The target was an EthD domain-containing protein from Actinomycetes: MIKMIVLIKRRPDISAEEFGRYYEYEHAPLAARLLPAHVAAAIKDYRQDHAVRIGRGKTDPAYDCVTEFEFEDVAGLRIWTDWYRGEGGAALRVDEENFMDVGERVILVTEVRPTALGAPC

The starting binder was an antibody Fv: VH: QVQLVQSGAEVKKPGASVKVSCKASGYTFTDNFLHWVRQAPGQGLEWMGYIDPRLGFTKYAQNFQDRVTMTRDTSISTAYMELSRLRSDDTAVYYCARVNPESGTSGGFDYWGQGTTVTVSS VL: DIVMSQSPSSLSASVGDRVTITCKSSQSLYFSGKGKNYLAWYQQKPGKSPKLLIYWASTRESGVPDRFSGSGSGTDFTLTISSLQPEDFATYYCQQYYGPPTFGQGTKLEIK

This is the structural model for those sequences.
Amino acid sequence: MIKMIVLIKRRPDISAEEFGRYYEYEHAPLAARLLPAHVAAAIKDYRQDHAVRIGRGKTDPAYDCVTEFEFEDVAGLRIWTDWYRGEGGAALRVDEENFMDVGERVILVTEVRPTALGAPC
Amino acid sequence: QVQLVQSGAEVKKPGASVKVSCKASGYTFTDNFLHWVRQAPGQGLEWMGYIDPRLGFTKYAQNFQDRVTMTRDTSISTAYMELSRLRSDDTAVYYCARVNPESGTSGGFDYWGQGTTVTVSS
Amino acid sequence: DIVMSQSPSSLSASVGDRVTITCKSSQSLYFSGKGKNYLAWYQQKPGKSPKLLIYWASTRESGVPDRFSGSGSGTDFTLTISSLQPEDFATYYCQQYYGPPTFGQGTKLEIK
Repeated sequence: MIKMIVLIKRRPDISAEEFGRYYEYEHAPLAARLLPAHVAAAIKDYRQDHAVRIGRGKTDPAYDCVTEFEFEDVAGLRIWTDWYRGEGGAALRVDEENFMDVGERVILVTEVRPTALGAPC
Repeated sequence: QVQLVQSGAEVKKPGASVKVSCKASGYTFTDNFLHWVRQAPGQGLEWMGYIDPRLGFTKYAQNFQDRVTMTRDTSISTAYMELSRLRSDDTAVYYCARVNPESGTSGGFDYWGQGTTVTVSS
Repeated sequence: DIVMSQSPSSLSASVGDRVTITCKSSQSLYFSGKGKNYLAWYQQKPGKSPKLLIYWASTRESGVPDRFSGSGSGTDFTLTISSLQPEDFATYYCQQYYGPPTFGQGTKLEIK
């Protein structure tokens, strides 16, 4: 199980609310419209973890969103990256410039290691 | 040309469900999101949600979230909207509408079905 | 939810008149990321489905006559019909799509 972790900062000129709206209501639906069936099948799970402000003083989070892509293996990840970097992903890459600071984006490819810490079942 | 043809009028009792169909032709069915919008007699338009026909992904309006289900059958280029636990105030004309992709994902509906009248009465 | 208010609720005019319909939103529909206002205008005749006229506040849909124009930004928007034709008597709706879509209550344009 391979997980691609994408840490995203919003553009400096938009609010966290504007970023969240655009990502959920415009960017993710655009991705869904553009994805070929074989690329969509390679993505076993997709999540947007939008940062929340917690605690007194409400300090700004380091990143606005953590996006998780889950693949069965590296071959699945390659199906995504080949499409995304190619002509098929071009419209999606252009759309990222509308709401995210692409220069501040961090991508980490990880191996999932399940741990049954404290689980009663 | 582009056409959205909906199923015929329905008369239902309170507590029942209704399933409206929308058959697309004249374009590639999986290329455009389909939205559902209703209009009560003598009133304005109310958005209910959308479906991505390619992936089956849906987004529902908050006030319909627990009663509406949107599905599709790509083999016959047909979308469906099912509304459960019907009430008398669900009496309306129900439209399917295609998004113009140049206008975004949730607005600029360039083609509409002819509408399906659903009447809920005891 | 973003509330859309149209004015007037109804309007009487003659063929050849210039007509203006306004639409106000409860919050800005402008997004600086795309430089766009998330507003559409529709025409609906009795017993018929709506017809798209304008999107992005000012972009005319293909096949819509150039006597229809949209303007405005932020919270205040206007649909203008420069010279009414007999086929333009209808109800007109604005729609925002910045958030979950909502529609104005409509403006009925009647023959005088």

Heavy- and light-chain residues carry the prefixes H: and L:, and target residues have none. Numbering is sequential along each chain, not by an antibody scheme.

The site centred on a helical stretch from Glu18 to Arg33, where charged side chains mingled with Tyr22, Tyr25 and Pro29. Loop residues such as Ile14 and Asn98 bordered it. The light chain covered the Tyr22 end, and the heavy chain covered the Arg33 end. All structures and binding outcomes here were computed, and none was measured.

The first candidate carried H:T105V/L:Y98W. In CDR-H3, H:Thr105 had hydrogen-bonded to the Tyr25 backbone and rested on Pro29. In CDR-L3, L:Tyr98 had lain against Arg21 and bonded to it through its own backbone. The pair made a better predicted binder and became the incumbent. Valine kept only the Pro29 contact, while tryptophan spread across Glu18, Arg21 and Tyr22. Elsewhere, H:Leu55 reached Ala40 and L:Ser32 bonded to Asp13. The larger ring plausibly buried more surface, although this comparison could not separate the two mutations.

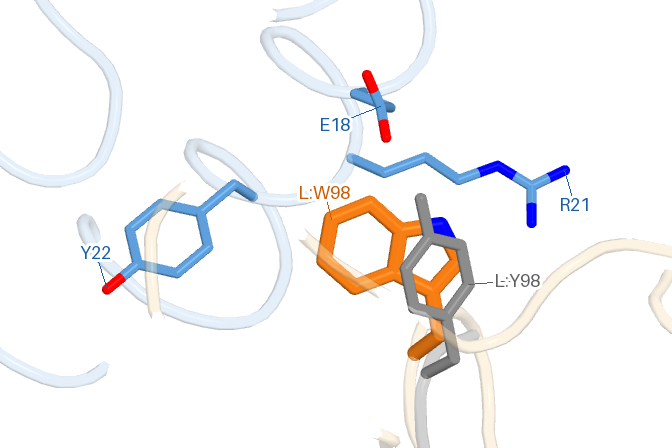
L:Y98W beside Glu18, Arg21 and Tyr22, with the old side chain gray, the new one orange and target residues blue. Each close-up shows one of several predicted models, with close polar atoms joined by dashes; only those that persist from model to model count as bonds in the text.

Next, H:V105L/H:S106G altered the valine on Pro29 and a serine that grazed Tyr25. The predicted effect was neutral, and the incumbent stayed. Leucine reached Leu30 as well as Pro29, while glycine made no lasting contact. H:Phe57 met Ala32, and L:Tyr38 lost its hydrogen bond to Glu26. The extra nonpolar contact may have been worth little, or been offset by a more flexible loop.

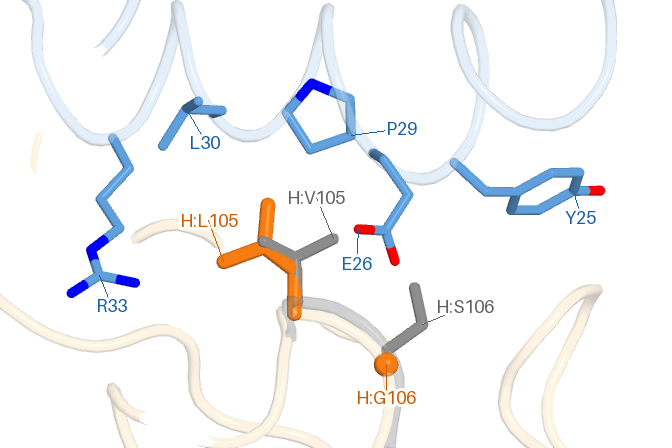
H:V105L/H:S106G with Tyr25, Glu26, Pro29, Leu30 and Arg33.

L:Y38S replaced a CDR-L1 tyrosine that both leaned on Glu26 and hydrogen-bonded to it. This candidate was a far poorer predicted binder and was dropped. Serine had no stable contact with the target, and L:Trp98 lost Tyr22, although a few contacts formed elsewhere. The tyrosine ring probably filled space against the helix and supported neighbouring side chains, which a short serine could not do.

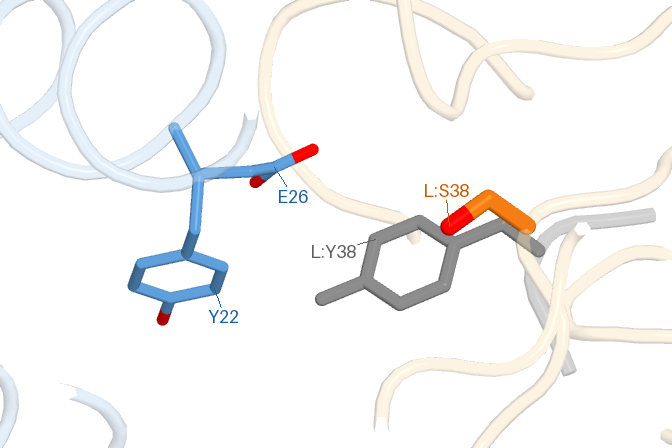
L:Y38S with Tyr22 and Glu26.

H:P101A/L:G33A changed two marginal residues: the proline had brushed Arg33, and the glycine had only light contact with Arg11, Ile14 and Asn98 in the incumbent. Predicted binding was about the same, so neither mutation was kept. H:Ala101 remained marginal, and L:Ala33 settled against Asn98. H:Arg54 gained a bond to the Ala32 backbone while L:Ser32 lost its bond to Asp13, so small gains and losses may have cancelled.

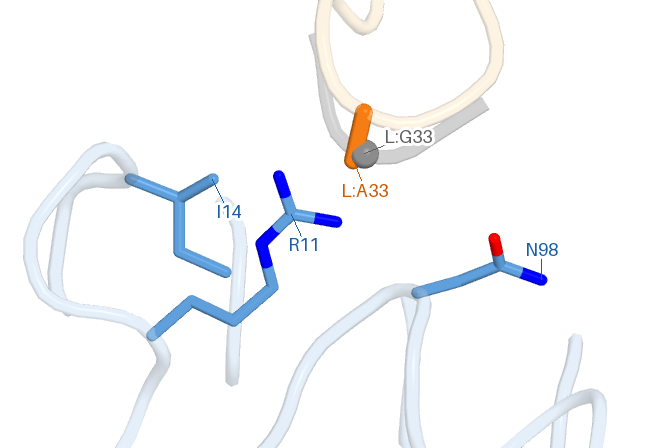
L:G33A with Arg11, Ile14 and Asn98.

In CDR-L1, L:F31M exchanged a ring that sat against Ile14, Glu18 and Tyr22. The predicted effect was negative, and phenylalanine stayed. Methionine held Ile14 and Tyr22 and reached Phe99, but gave up Glu18, and the bond from L:Tyr38 to Glu26 also went. A flat, rigid ring seemed to suit this patch better than a flexible chain, though both are hydrophobic.

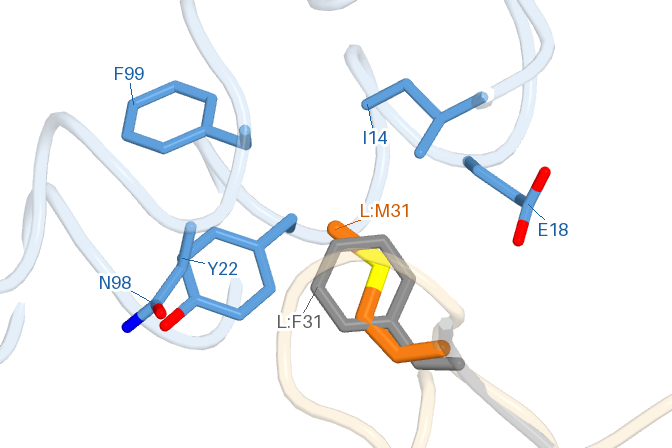
L:F31M among Ile14, Glu18, Tyr22, Asn98 and Phe99.

H:V99Y/L:P100L involved a valine with no regular target contact and a CDR-L3 proline resting on Tyr25. The result was a poorer predicted binder, which was set aside. The new tyrosine found no partner, and leucine still met Tyr25. H:Pro101 gained contact with Arg33, but H:Val105 left Pro29 and H:Leu55 left Ala40. Added bulk or the loss of proline's rigidity may have shifted the loops, and either mutation could have been responsible.

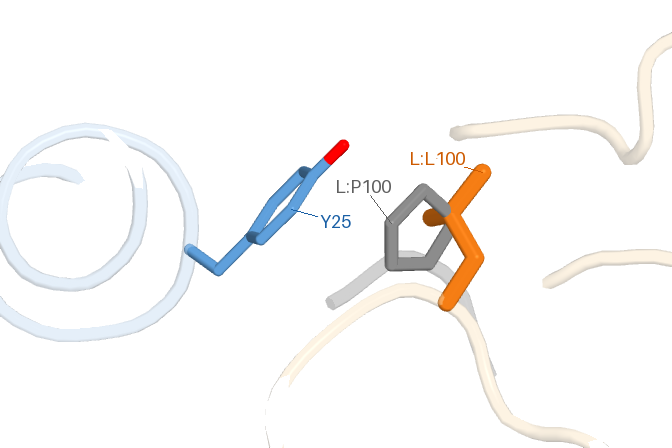
L:P100L beside Tyr25.

L:Q27D put a negative charge where a CDR-L1 glutamine had just skimmed Arg21. Its predicted effect was positive, and this candidate became the incumbent. Aspartate also only skimmed Arg21, and L:Tyr38 lost its hydrogen bond to Glu26, so the contacts did not explain the gain. Attraction to the arginine was one possibility, since opposite charges interact without close packing.

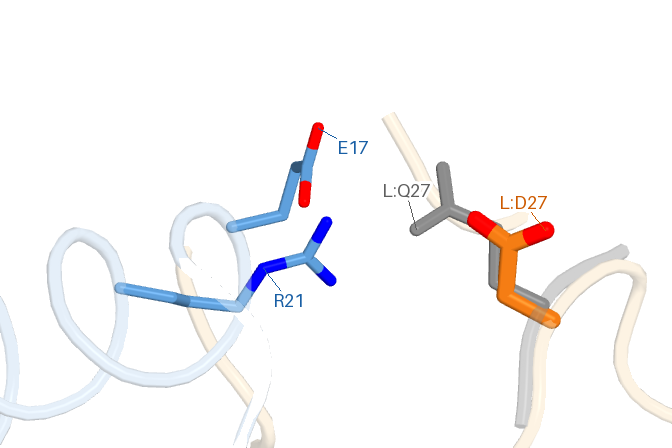
L:Q27D with Glu17 and Arg21.

L:K34T shortened a lysine that lay along Tyr22 and Asn98. The candidate was neither a better nor a poorer predicted binder, and the incumbent stood. Threonine kept both contacts, suggesting that they did not require a positive charge. Elsewhere, H:Asp31 lost its backbone bond to Arg33 and H:Val105 lost contact with Glu26, without evident net cost.

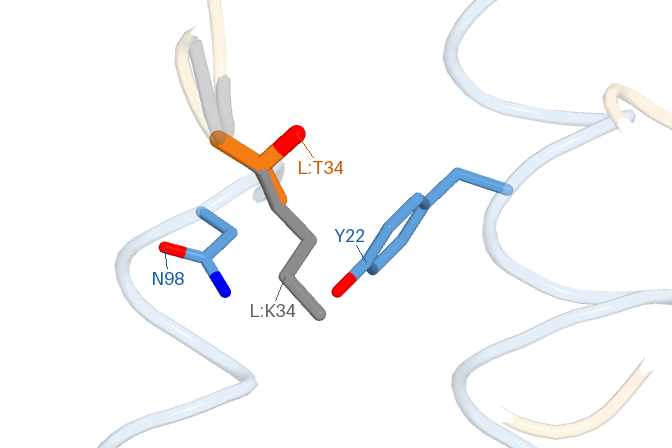
L:K34T beside Tyr22 and Asn98.

In CDR-H1, H:D31Y replaced the aspartate whose backbone bonded to Arg33. The predicted effect was strongly negative, and the mutation was discarded. Tyrosine made no persistent target contact, and H:Tyr50 came off Pro29, despite new contacts from H:Arg54 and H:Lys59. The previous candidate had lost the same backbone bond harmlessly, so the likelier cause was added bulk or the removal of negative charge near Arg33.

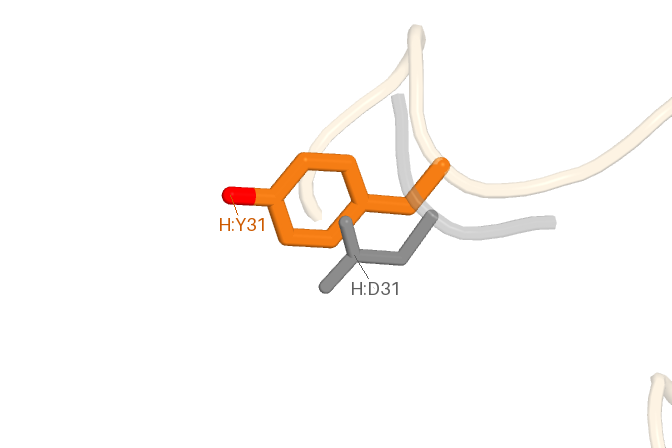
H:D31Y, with no target residue near enough to be drawn.

H:R54F changed a CDR-H2 arginine that hydrogen-bonded to the backbone of Arg33. It gave a far poorer predicted binder than the incumbent, which remained. Phenylalanine lay against Leu35 and Pro36, but its side chain could donate no hydrogen bond. Nonpolar contact was apparently a poor substitute for a polar partner to the target's main chain.

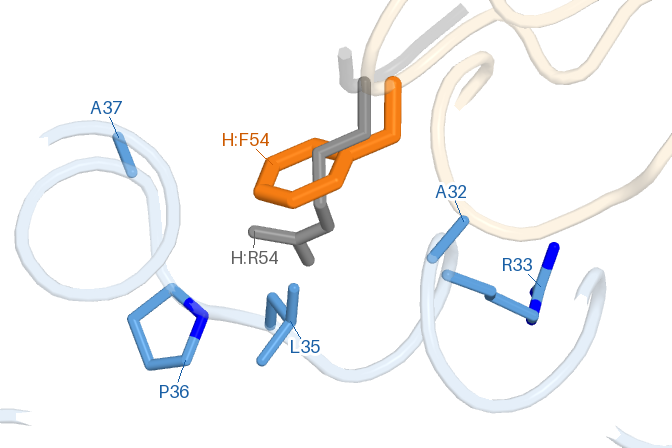
H:R54F with Ala32, Arg33, Leu35, Pro36 and Ala37.

L:W98Y restored the starting residue in place of the tryptophan spanning Glu18, Arg21 and Tyr22. The reversion had a negative predicted effect, so tryptophan was retained. Tyrosine touched only Arg21, without the backbone bond that tryptophan made to it in the incumbent, and H:Asp31 lost its bond to Arg33. This isolated one half of the first candidate and supported the inference that the broader ring helped in its own right.

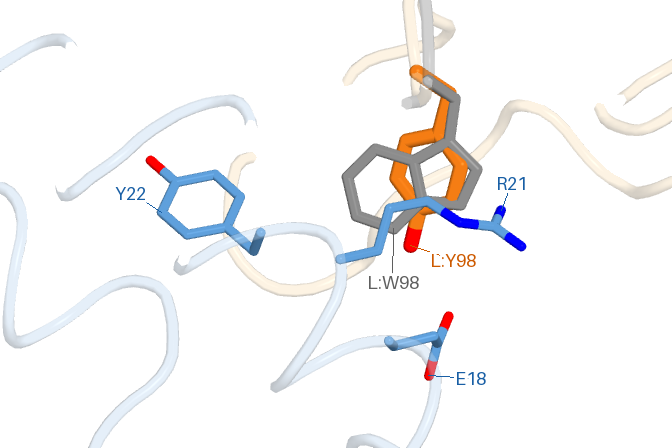
L:W98Y beside Glu18, Arg21 and Tyr22.

H:L55I/L:Y97M altered a leucine in contact with Ala32 and Ala40 and a tyrosine at the fringe of Glu26. Together they produced a poorer predicted binder and were not carried forward. Isoleucine kept both alanines, methionine had no lasting contact, and the heavy chain added contacts with Glu24, Glu26 and Arg33. These changes did not account for the decline, which could have arisen from packing within the antibody.

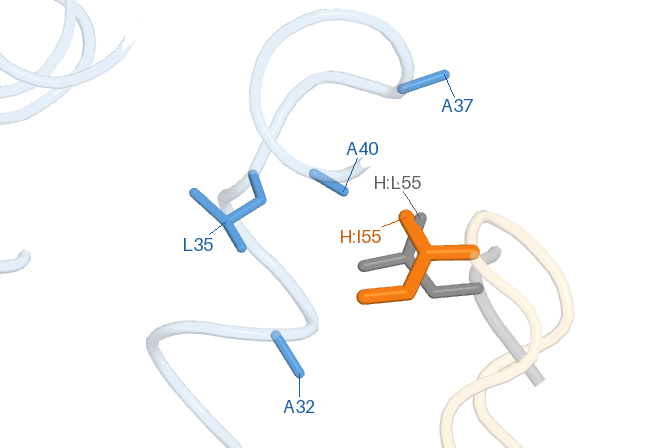
H:L55I with Ala32, Leu35, Ala37 and Ala40.

With H:R54T, a small polar residue replaced the arginine bonded to the Arg33 backbone. The predicted effect was negative, leaving the incumbent in place. Threonine merely brushed Leu35 and formed no hydrogen bond to the target. Polarity alone seemed insufficient, probably because the hydroxyl on this short, branched side chain could not reach the backbone.

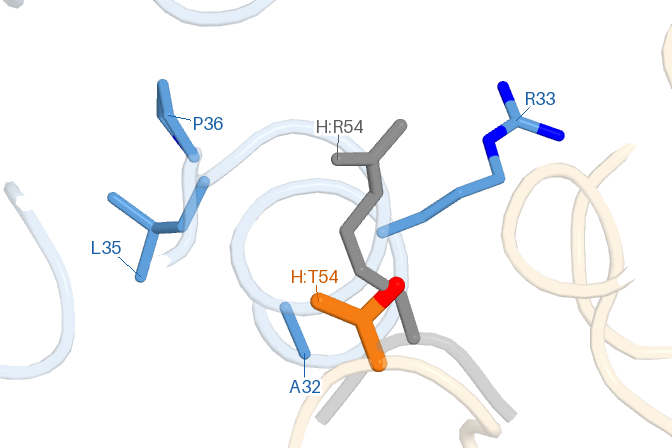
H:R54T with Ala32, Arg33, Leu35 and Pro36.

H:G104N/L:Y97R changed two residues that each had only glancing contact with Glu26. This candidate was a poorer predicted binder and was rejected. Asparagine met Leu30 and bonded to Arg33 through both backbone and side chain, while the new arginine found no steady partner. Glu26 gained polar contacts from H:Ser106 and L:Lys34, but H:Phe33 left Arg33 and H:Tyr50 left Pro29. The new bonds may not have repaid the lost aromatic packing, since polar groups must shed water to pair up.

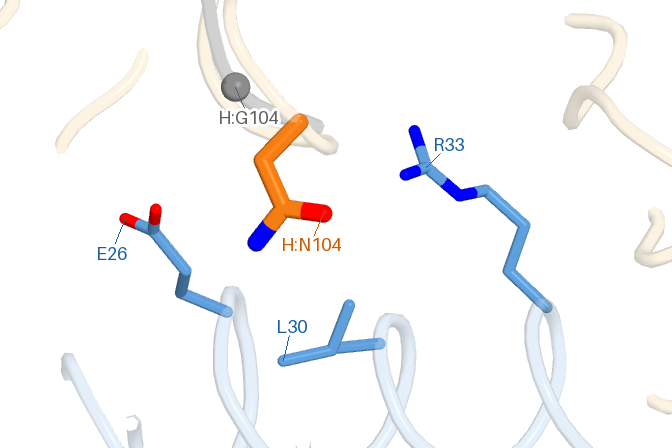
H:G104N with Glu26, Leu30 and Arg33.

L:P100W substituted tryptophan for the proline lying on Tyr25. The predicted effect was negative, and proline was kept. Tryptophan still touched Tyr25, but H:Lys59 lost both its contact with that ring and its salt bridge to Glu24, while L:Lys34 gained a bridge to Glu26. A compact, rigid residue probably fitted best where the two chains shared Tyr25, a reading also consistent with the earlier leucine candidate.

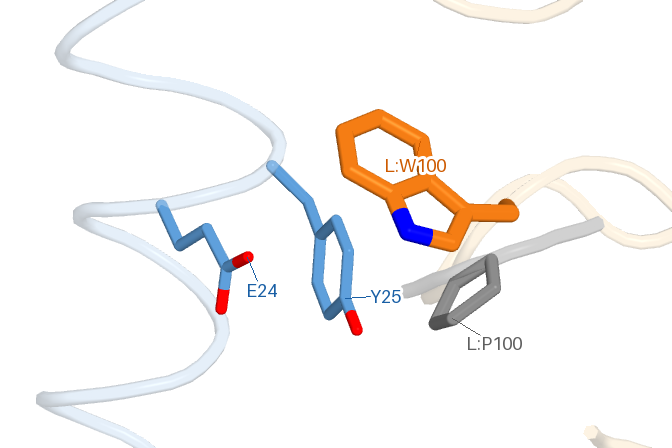
L:P100W beside Glu24 and Tyr25.

H:R54N placed an amide where arginine had bonded to the Arg33 backbone. The candidate was a better predicted binder and took over as the incumbent. Asparagine hydrogen-bonded to the backbones of Ala32, Arg33 and Leu35 and nestled against Arg33, although H:Tyr50 lost Pro29. Main-chain groups at the end of a helix often lack partners. The amide apparently had the length and geometry to satisfy them, which arginine did only partly, and threonine and phenylalanine did not.

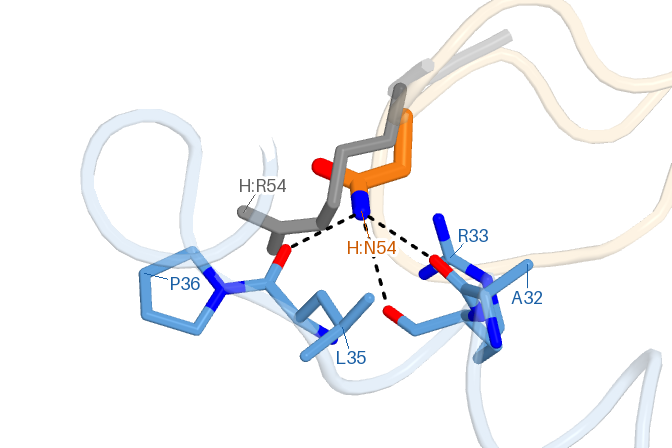
H:R54N with Ala32, Arg33, Leu35 and Pro36.

L:Y30L replaced a CDR-L1 tyrosine that scarcely reached Glu18. The predicted effect was neutral, and the incumbent was unchanged. Leucine was equally peripheral. L:Ser32 switched its bonding from Asp13 to Glu18, the H:Val105 backbone bonded to Glu26, and H:Phe57 left Pro29. The side chain at this position seemed to contribute little in either form.

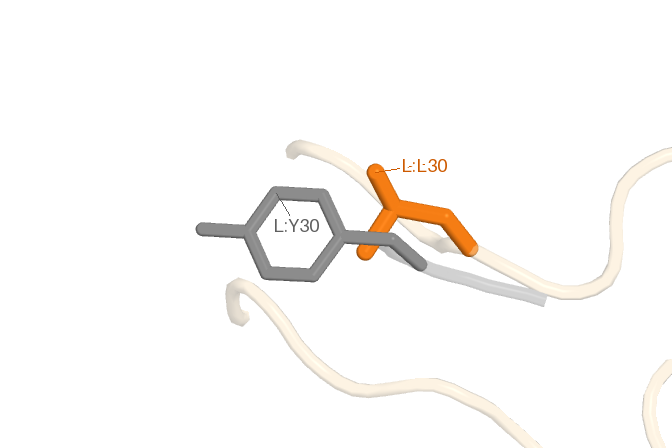
L:Y30L, with no target residue close enough to be shown.

The best design overall carried H:R54N/H:T105V/L:Q27D/L:Y98W and was a far better predicted binder than the start, with a confidently modelled interface.

Its sequence was: VH: QVQLVQSGAEVKKPGASVKVSCKASGYTFTDNFLHWVRQAPGQGLEWMGYIDPNLGFTKYAQNFQDRVTMTRDTSISTAYMELSRLRSDDTAVYYCARVNPESGVSGGFDYWGQGTTVTVSS VL: DIVMSQSPSSLSASVGDRVTITCKSSDSLYFSGKGKNYLAWYQQKPGKSPKLLIYWASTRESGVPDRFSGSGSGTDFTLTISSLQPEDFATYYCQQYWGPPTFGQGTKLEIK

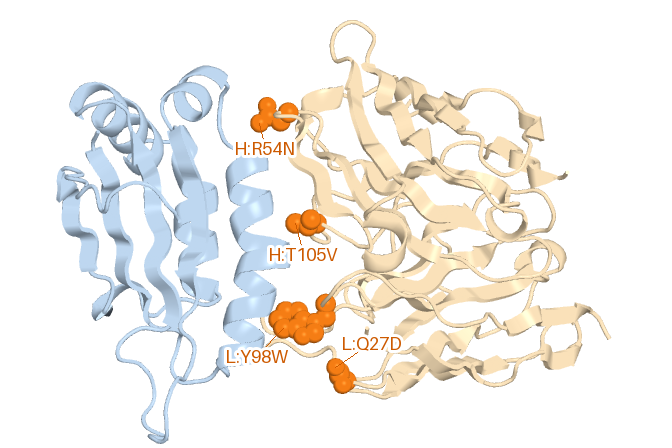
The final complex, with the target pale blue, the binder pale orange and side chains that differ from the start as orange spheres.

At the Tyr22 end of the site, the predictions favoured broad aromatic side chains: L:Trp98 across Glu18, Arg21 and Tyr22, L:Phe31 against Ile14, Glu18 and Tyr22, and L:Tyr38 on Glu26, where the ring appeared to matter more than the hydrogen bond. At the Arg33 end, they favoured an amide able to engage the target's backbone, H:Asn54, flanked by nonpolar packing from H:Phe33 and H:Leu55. In between, compact L:Pro100 shared Tyr25 with H:Lys59, which also paired with Glu24. H:Val105 covered Glu26 and Pro29, though its own contribution was never isolated. Aspartate was preferred at L:27 and H:31, possibly because each lay near a target arginine.

The predictions disfavoured trading those light-chain rings for smaller or more flexible side chains, and placing bulky aromatics at H:31, H:54 or L:100. Added contacts alone were no guarantee of better predicted binding, particularly when existing packing was lost along the way.